# Redesigning a Nanobody Paratope against a DUF86 Domain-Containing Protein

The target is a bacterial DUF86 domain-containing protein. The structures and the outcomes described below were all computed by a structure prediction model, and none has been checked by experiment.

Target sequence: MKDRYIFIAAALESIELIQSYIEGYDLTGFLADRKTQDAVIRNLEIIGQALKDFGIETLLAEQPNMPWREIAGMRNVLAHEYLGVDSVMVWETVQTHLDTLQQALETIMEQPNL

Starting nanobody, numbered sequentially along the chain: EVQLVESGGGLVQPGGSLRLSCVGSGRINGIFEMGWYRQAPGQEPEFLARISFLGFITYADSVKGRFTISRDLAKSTVYLQMDYLKPEDTAVYYCNAVIGAGGEEAWGQGTQVTVSS

This is the structural model for those sequences.
């Protein structure tokens, strides 16, 4: 039970890495930097897998208003069949939702009965 | 270009319910968020609710607990269920969509909701 919290910590670490990687960027800079795009996308995958390994049903029980299934699979939602992941939508997801996800995971880390 | 069409407005008594619909068409693949605003005569527009393409939902405090946003992705449709309606909910209700990275938005023409005895 408590050993599963390493997955929440891993997701939080990947969130912080994304925040560090994009520090000082605007959309134009992000779209021009394939290495940073790849690093962000990889960390979104790590977050999704970590949430799955922790347990989506547990996440839903704790924070039922969060779209945990969609977050865990977000790389697939962001992907194009032909062109790979949509970098504009990646940028908007990171800018709009990453802080909310971070706060939800920090709250879960502070729950002793999980 | 994205076009939005609202429907479901009308006259309702206090305490009643209405469900608004917003159907999107055109270049809808780039829509990041869809949401609802309202504006009464002589008032500033008021944000009510939004839902992102990933399913993140935000409500204004003024309607939390009474209004519910939902979506049907297959129909490119967003709904606003409004319960326990009050006279102060009387306004024109607008659907909004945010397209991709920042700045570009689409708006519907609005649908009138009137809450009166």
């Amino acid at each position: 039970m408590k050993d599963r919290y390493i997955f929440i910590a891993a997701a939080l670490e990947s969130i912080e890495l994304i925040q560090s990687y994009i520090e000082g960027y605007d959309l134009t800079g992000f779209l021009a930097d394939r290495k940073t795009q790849d690093a962000v996308i990889r960390n979104l995958e790590i977050i999704g897998q970590a949430l799955k390994d922790f347990g989506i049903e547990t996440l839903l029980a704790e924070q039922p208003n969060m779209p945990w299934r969609e977050i865990a699979g977000m790389r697939n939602v962001l992907a194009h069949e032909y062109l790979g992941v949509d970098s504009v939508m990646v940028w908007e997801t990171v800018q709009t939702h990453l802080d909310t996800l971070q706060q939800a995971l920090e709250t879960i880390m502070e729950q002793p009965n999980l | 270009e994205v076009q939005l069409v609202e429907s479901g407005g009308g006259l309702v008594q206090p305490g009643g319910s209405l469900r608004l619909s917003c159907v999107g068409s055109g270049r809808i693949n780039g829509i990041f968020e869809m949401g609802w605003y309202r504006q009464a005569p002589g008032q500033e527009p008021e944000f009510l609710a939004r839902i992102s393409f990933l399913g993140f939902i935000t409500y204004a405090d003024s309607v939390k607990g009474r209004f519910t946003i939902s979506r049907d992705l297959a129909k490119s449709t967003v709904y606003l269920q409004m319960d326990y309606l009050k006279p102060e909910d009387t306004a024109v209700y607008y659907c909004n969509a945010v397209i991709g990275a920042g700045g570009e938005e689409a708006w519907g023409q609005g649908t009138q909701v009137t809450v009166s005895s």

## The tip of CDR2

Trial 1 made a single edit, F to Y at position 53 in CDR2. In the starting design, the binder's F53 lay against V77, L78 and M89, three hydrophobic residues on the target's helices. The edit was predicted to render the binder less potent at binding the target, and the starting design remained the current lead. With Y53 the model no longer settled on a reliable placement of the nanobody, so there were no new contacts to interpret. Tyrosine differs from phenylalanine only by a hydroxyl group, and the contacts do not explain why so small a change should matter.

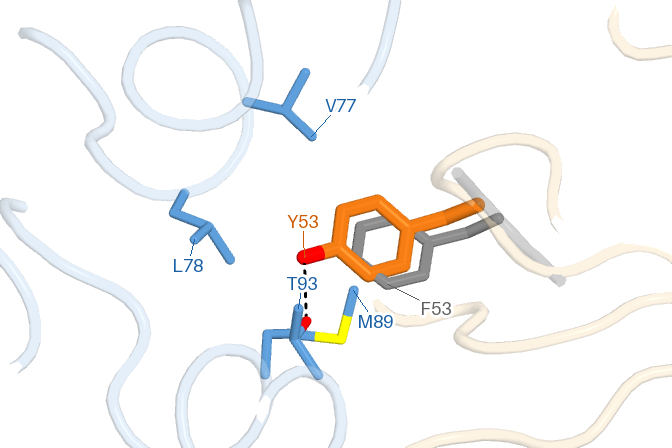
F to Y at position 53, with the old side chain in gray, the new one in orange and the target's V77, L78, M89 and T93 in blue. The close-ups each come from a single predicted structure, whose polar contacts are dashed; the text goes by what most predictions agree on, which may be fewer bonds.

## CDR3 at positions 100 and 101

Trial 2 moved to CDR3 with the edit G to A at position 100. The binder's G100 had only grazed the target's V88, M89 and E92. What the edit produced, by prediction, was tighter binding, and A100 was carried forward into the current lead. The new alanine made firmer contact with E92. A likely reason is size: a methyl group gave this position a little surface to press against the target, which glycine lacks.

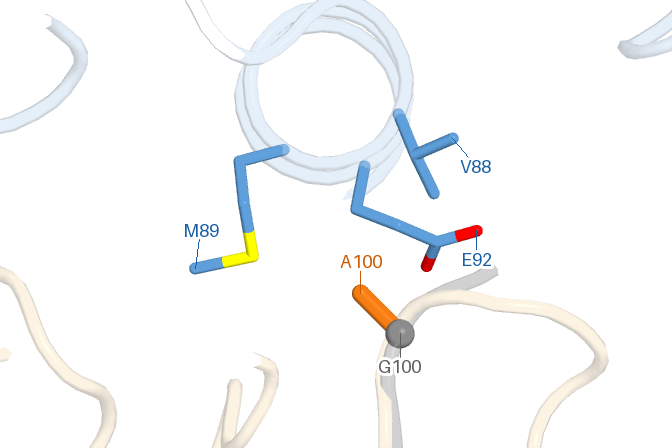
G to A at position 100, shown with the target's V88, M89 and E92.

Trial 3 edited the neighboring residue, A to G at position 101. In the current lead, the binder's A101 made no more than slight contact with the target's V88. The edit was predicted to be beneficial for binding the target, and G101 joined the current lead. The backbone of G101 now formed a hydrogen bond to E92. Glycine has no side chain to get in the way and is unusually flexible, which may have let the backbone come close enough.

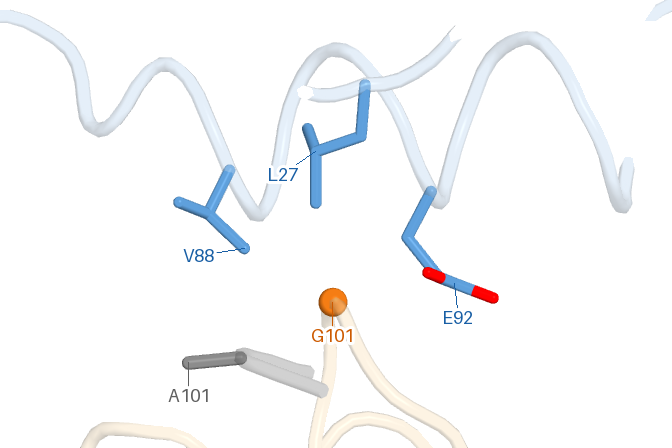
A to G at position 101, shown with the target's L27, V88 and E92.

Trial 4 combined four edits: F to I at position 53, F to Y at position 56, A to L at position 100 and G to V at position 101. Before them, F53 covered V77, L78 and M89, while F56 lay against M66 and P67 in a target loop and I71, H97 and T100 on its helices. A100 touched E92, and the backbone of G101 was hydrogen-bonded to the same residue. Together the edits were predicted to render the binder far less potent at binding the target, and the current lead was kept. No dependable pose emerged for any of the four new residues. Three of the edits changed the size or shape of a side chain at the interface, and the fourth added a polar hydroxyl, but the trial cannot say which did the damage.

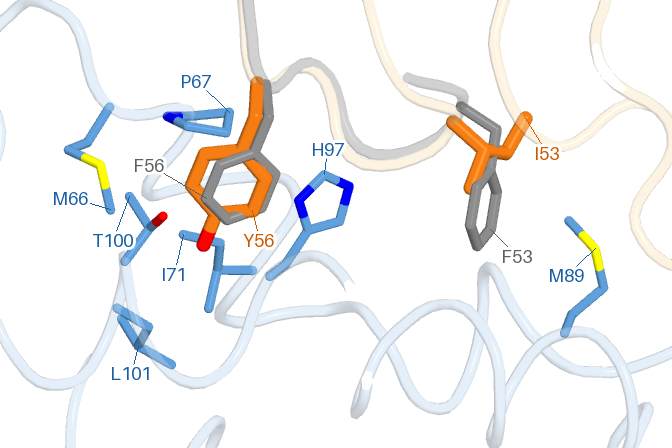
F to I at position 53 and F to Y at position 56, with the variant laid onto the earlier design's pose beside the target's M66, P67, I71, M89, H97, T100 and L101.

## CDR2 and CDR1

Trial 5 repeated the edit F to Y at position 53, this time in a lead that carried A100 and G101. F53 still rested on V77, L78 and M89. What the edit produced here, by prediction, was essentially unaltered binding, and F53 stayed in the current lead. Y53 kept all three hydrophobic contacts and added a hydrogen bond to the target's T93. The ring suits the greasy patch and the hydroxyl suits T93, yet the extra bond brought no clear predicted gain. The poor result of the first trial therefore seems to have depended on the surrounding sequence, not on tyrosine alone.

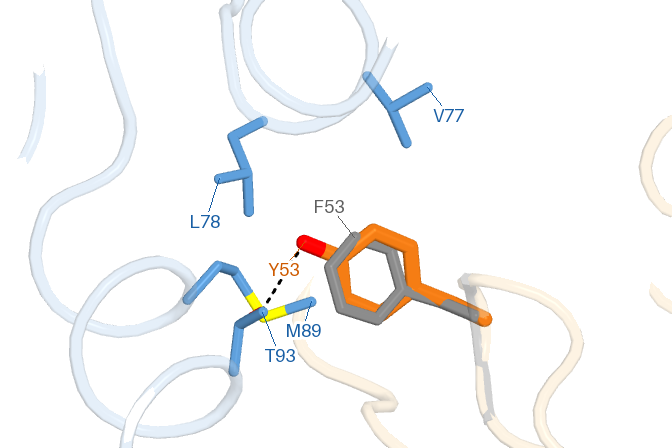
F to Y at position 53 in the later lead, shown with the target's V77, L78, M89 and T93.

Trial 6 turned to CDR1 with N to S at position 29. The binder's N29 had no lasting contact with the target. The edit was predicted to be neutral for binding the target, and the current lead did not change. S29 found no partner either, which fits the result: one small polar residue replaced another away from the interface.

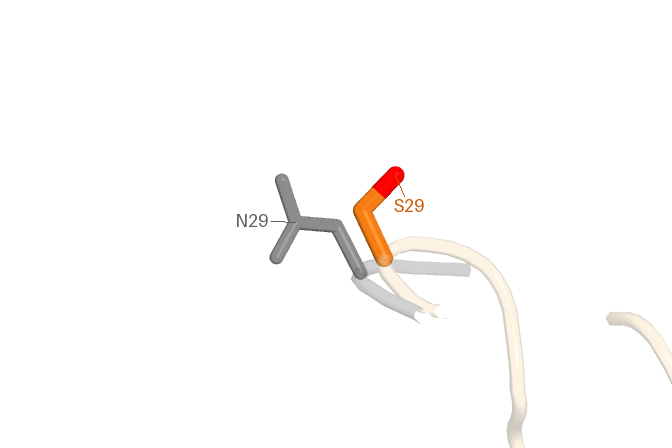
N to S at position 29, where no target residue is close enough to be drawn.

Trial 7 paired I to V at position 31 in CDR1 with S to G at position 52 in CDR2. I31 touched the target's M89 only lightly, whereas S52 held a hydrogen bond to H97. The pair was predicted to render the binder far less potent at binding the target, and neither edit was kept. V31 retained the light touch on M89, but G52 had no steady contact. Glycine has no side chain with which to replace serine's hydrogen bond, so that loss is the likelier cause, although the two edits were not tested apart.

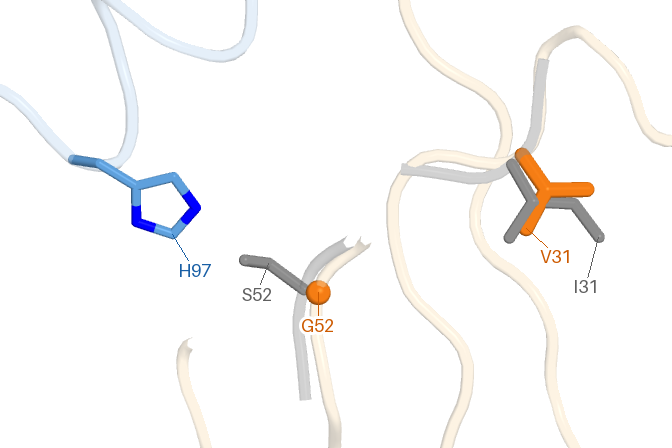
S to G at position 52 and I to V at position 31, shown with the target's H97.

Trial 8 brought four edits: N to S at position 29, G to S at position 30, F to Y at position 53 and V to R at position 98. N29 and V98 had no lasting contact with the target, G30 made slight contact with M89, and F53 covered V77, L78 and M89. What the set produced, by prediction, was tighter binding, and all four edits entered the current lead. S29 now lightly touched D86 and M89, S30 did much as G30 had done, and Y53 again added its hydrogen bond to T93. R98 formed a salt bridge with E92, a natural match of positive and negative charge. Since S29 and Y53 had each looked neutral alone, the salt bridge is a plausible source of the gain, but no trial isolated it.

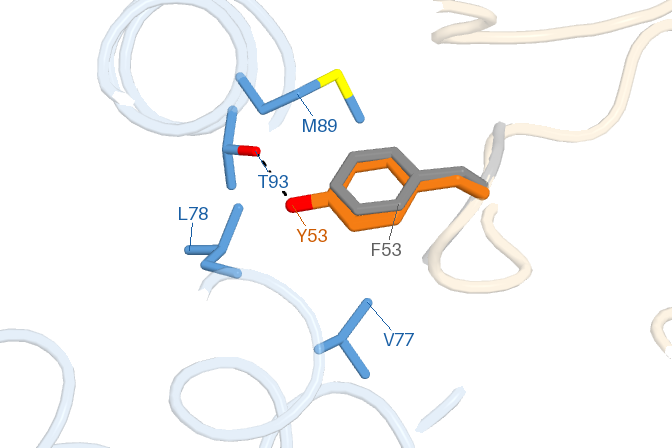
F to Y at position 53, one of the four edits, shown with the target's V77, L78, M89 and T93.

## From CDR3 back to CDR2

Trial 9 tested G to I at position 101, where the backbone of G101 was hydrogen-bonded to E92. The edit was predicted to be detrimental to binding the target, and G101 was retained. I101 lay against V88, a reasonable hydrophobic pairing, but the backbone bond to E92 was gone. The bulk of isoleucine probably kept the backbone from approaching as glycine had.

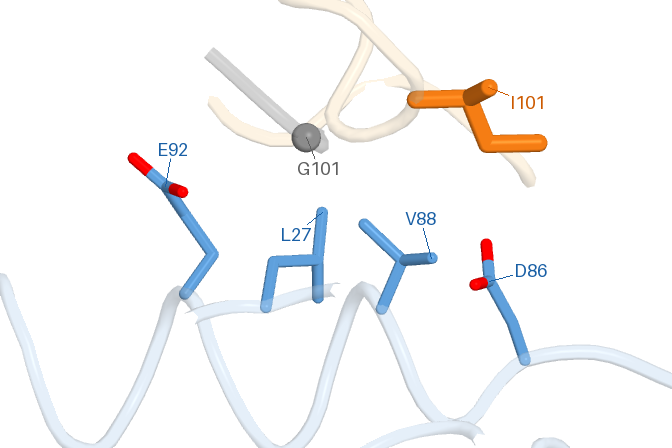
G to I at position 101, shown with the target's L27, D86, V88 and E92.

Trial 10 made the edit G to L at position 55 in CDR2. The binder's G55 came only lightly into contact with P67, in a loop of the target. The edit was predicted to render the binder far less potent at binding the target, and G55 stayed. The model gave no trustworthy placement for the variant. Leucine is much larger than glycine, and there may be no room for it where the loop passes close to the target.

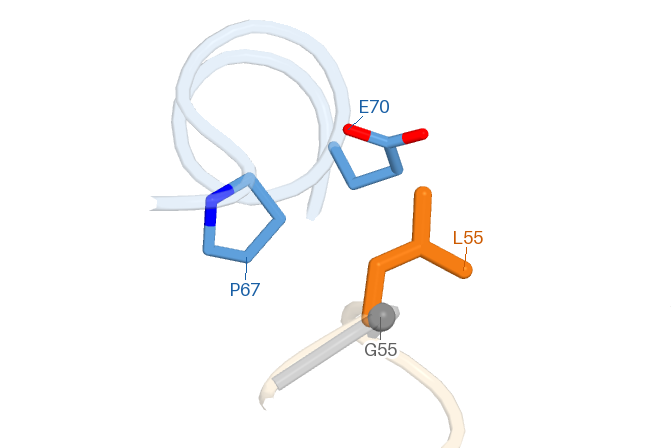
G to L at position 55, with the variant laid onto the earlier design's pose beside the target's P67 and E70.

Trial 11 joined S to G at position 29 with S to T at position 52. S29 lightly touched D86 and M89, while S52 both hydrogen-bonded to H97 and rested against it. What the pair produced, by prediction, was weaker binding, and the current lead stood. G29 and T52 reproduced the contacts of the residues they replaced, but the binder's F32 lost its contact with H97. Threonine's additional methyl group may have crowded that spot, though the trial does not separate the two edits.

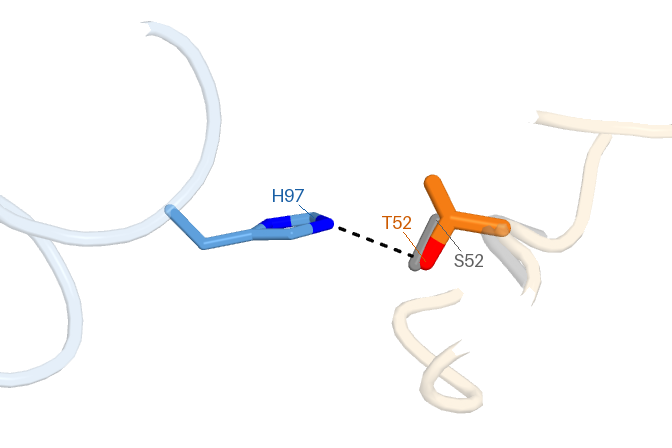
S to T at position 52, shown with the target's H97.

Trial 12 made four edits: I to F at position 31, Y to A at position 53, L to Q at position 54 and G to P at position 55. I31 grazed M89. Y53 covered V77, L78 and M89 and bonded to T93, L54 sat against E70 and M74, and G55 lightly met P67. Together the edits were predicted to be strongly detrimental to binding the target, and none was kept. The nanobody moved to a different site. There A53 touched A9 and made a backbone hydrogen bond to E13, while Q54 lay against A10 and E13, with side-chain hydrogen bonds to the backbone of A10 and to S14 and a backbone bond to E13. F31 merely grazed A9, and P55 contacted nothing lasting. Losing two hydrophobic side chains from CDR2 may have loosened its hold on the original greasy patch, but the edits cannot be ranked.

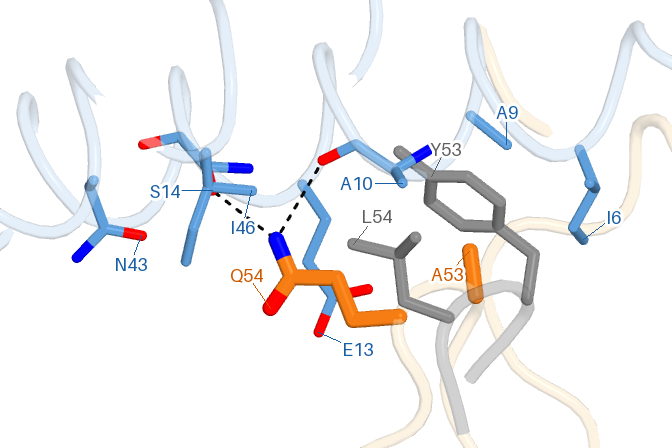
L to Q at position 54 and Y to A at position 53, with the old binder laid onto the new pose beside the target's I6, A9, A10, E13, S14, N43 and I46.

## Position 53 and its surroundings

Trial 13 replaced the same tyrosine alone, Y to N at position 53. Y53 was in contact with V77, L78 and M89 and hydrogen-bonded to T93. The edit was predicted to render the binder neither more nor less potent at binding the target, and Y53 remained in the current lead. N53 kept only faint contact with those four residues. Asparagine is smaller and lacks the ring, so a loss might have been expected, and the contacts do not explain its absence.

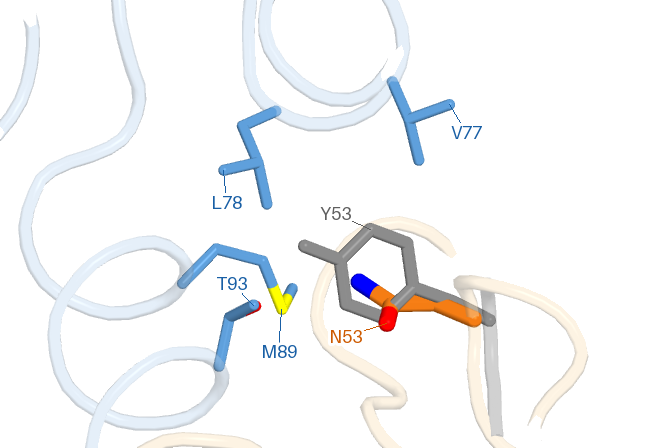
Y to N at position 53, shown with the target's V77, L78, M89 and T93.

Trial 14 placed a long, charged side chain in CDR1 through S to R at position 29. S29 had made slight contact with D86 and M89. What the edit produced, by prediction, was unaltered binding, and S29 was kept. R29 reached H80 and formed a hydrogen bond. Polar bonds at the edge of an interface often repay little more than the cost of giving up water, which may be the case here.

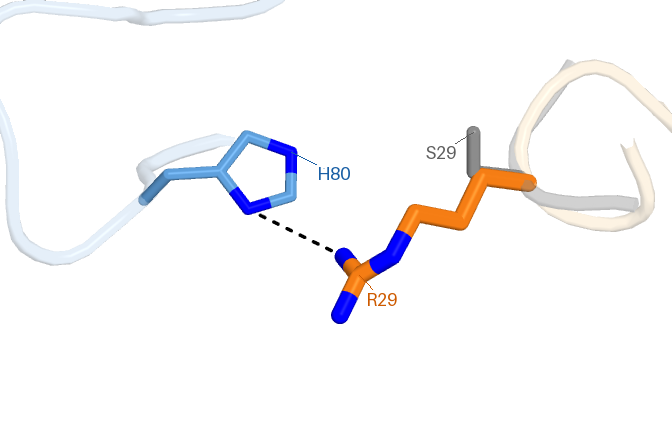
S to R at position 29, shown with the target's H80.

Trial 15 changed four CDR2 positions: S to N at 52, Y to M at 53, G to L at 55 and F to Y at 56. S52 served H97, Y53 covered the V77, L78 and M89 patch and bonded to T93, G55 lightly met P67, and F56 lay against M66, P67, I71, H97 and T100. The set was predicted to be strongly detrimental to binding the target, and the current lead was unchanged. None of the new residues had a reliable pose. Leucine at position 55 had already been predicted to be very damaging alone, so its bulk may account for much of this result, but the other three edits remain unresolved.

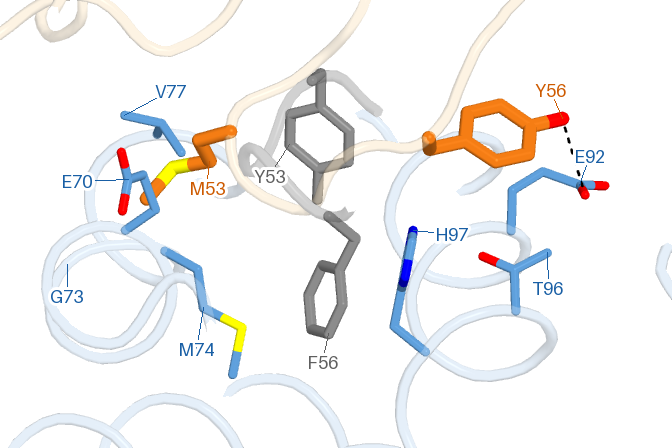
Y to M at position 53 and F to Y at position 56, shown with the target's E70, G73, M74, V77, E92, T96 and H97.

## CDR3, CDR2 and CDR1 revisited

Trial 16 returned to CDR3 with G to Q at position 101, where the backbone of G101 bonded to E92. The edit was predicted to render the binder less potent at binding the target, and G101 stayed. Q101 only skimmed V88, and the bond to E92 disappeared. As with isoleucine, a larger side chain probably hindered the backbone's approach, and glutamine's polar group found no replacement partner.

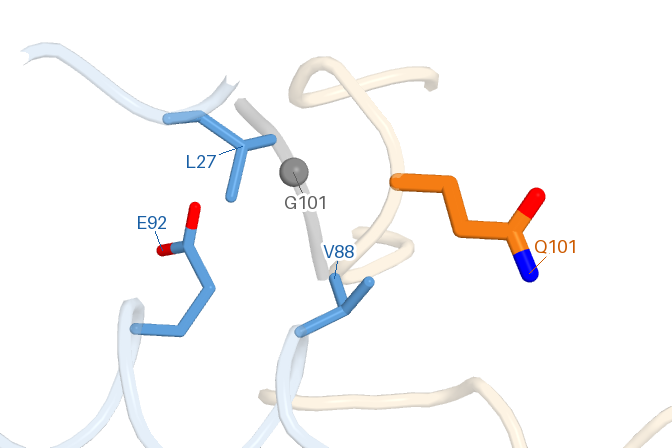
G to Q at position 101, shown with the target's L27, V88 and E92.

Trial 17 made the edit L to F at position 54 in CDR2. L54 rested on E70 and M74. What the edit produced, by prediction, was much weaker binding, and L54 was kept. F54 spread over M74, V77, L78 and T93, while neighboring Y53 lost its contact with L78 and its bond to T93. The larger ring seems to have intruded on the space of Y53, so more hydrophobic surface was no advantage here.

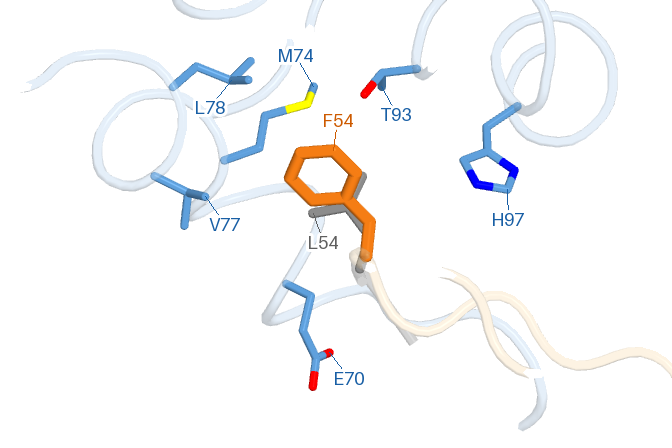
L to F at position 54, shown with the target's E70, M74, V77, L78, T93 and H97.

Trial 18 combined two CDR1 edits, I to T at position 28 and F to A at position 32. I28 had no steady contact with the target, but F32 lay across M89, E92, T93, T96 and H97. The pair was predicted to be detrimental to binding the target, and neither edit was adopted. T28 still touched nothing lasting, and A32 kept only E92, although L54 gained contact with V77. The loss of the broad aromatic ring is the likelier cause, since position 28 was idle before and after.

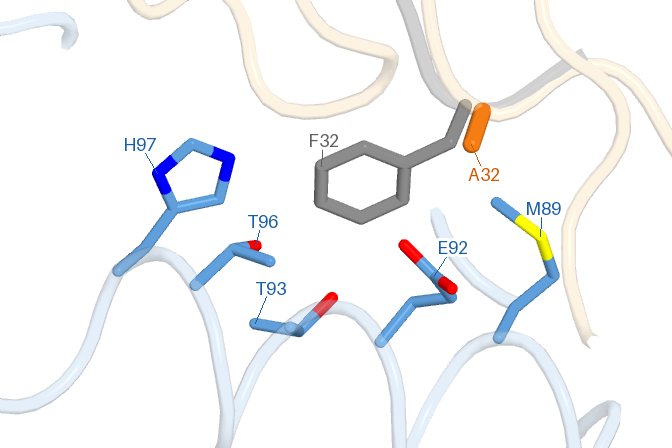
F to A at position 32, shown with the target's M89, E92, T93, T96 and H97.

Trial 19 paired T to D at position 58 in CDR2 with G to T at position 102 in CDR3. Neither T58 nor G102 had a lasting contact with the target. The pair was predicted to render the binder more potent at binding the target, and both edits were carried into the lead. D58 and T102 made no steady contacts either. The interface therefore does not explain the gain, nor does the trial show which edit supplied it.

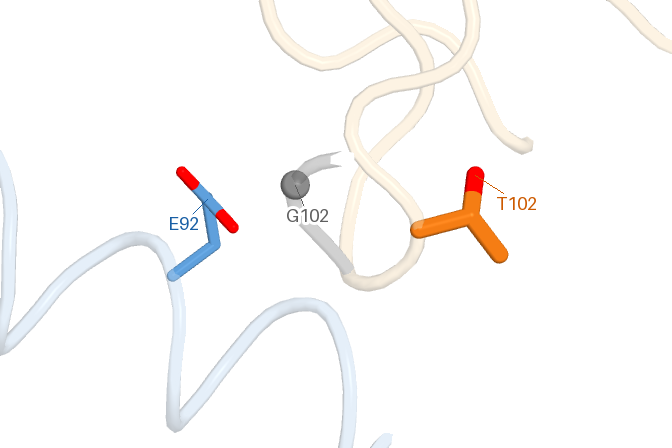
G to T at position 102, shown with the target's E92.

## The final design

The design from trial 19 was the overall best, and its binding was predicted to be far better than that of the starting nanobody. It carried S29, S30, Y53, D58, R98, A100, G101 and T102.

Final nanobody sequence: EVQLVESGGGLVQPGGSLRLSCVGSGRISSIFEMGWYRQAPGQEPEFLARISYLGFIDYADSVKGRFTISRDLAKSTVYLQMDYLKPEDTAVYYCNARIAGTGEEAWGQGTQVTVSS

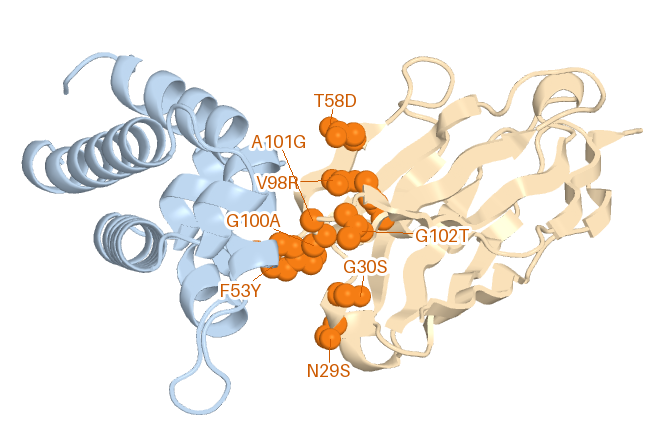
The whole final complex, with the target in pale blue, the binder in pale orange and the side chains that differ from the start as orange spheres.

## What this target wants from a binder

The predictions favor a nanobody that covers a hydrophobic helical patch and also satisfies E92 and H97 of the target. In CDR1, position 32 appears to need a broad aromatic side chain: F32 spans M89, E92, T93, T96 and H97, and alanine fared worse, albeit alongside a second edit. Position 29 is permissive, since asparagine, serine and arginine gave similar predictions.

In CDR2, position 52 favors serine, small and able to hydrogen-bond to H97. Glycine, threonine and asparagine appeared only in combinations that did worse. Position 54 favors leucine against E70 and M74, and phenylalanine alone was much worse. Position 55 should stay glycine, because leucine alone was very damaging. F56 fills a pocket of contacts from M66 to T100 and is best kept, although its replacement by tyrosine was never tested alone. Position 53 is more forgiving: in later leads, phenylalanine, tyrosine and asparagine were predicted to be nearly equivalent, though tyrosine did worse in the starting design.

In CDR3, E92 is the main anchor. Position 101 favors glycine, whose backbone bonds to E92. Alanine, isoleucine and glutamine all fared worse there. Alanine at position 100 was preferred to glycine, and arginine at position 98 offers E92 an opposite charge, although its benefit was never isolated. D58 and T102 are worth keeping as a pair, for reasons the contacts do not reveal. Above all, the predictions advise against adding bulk at positions 55 and 101, and against assuming that each new contact will strengthen binding.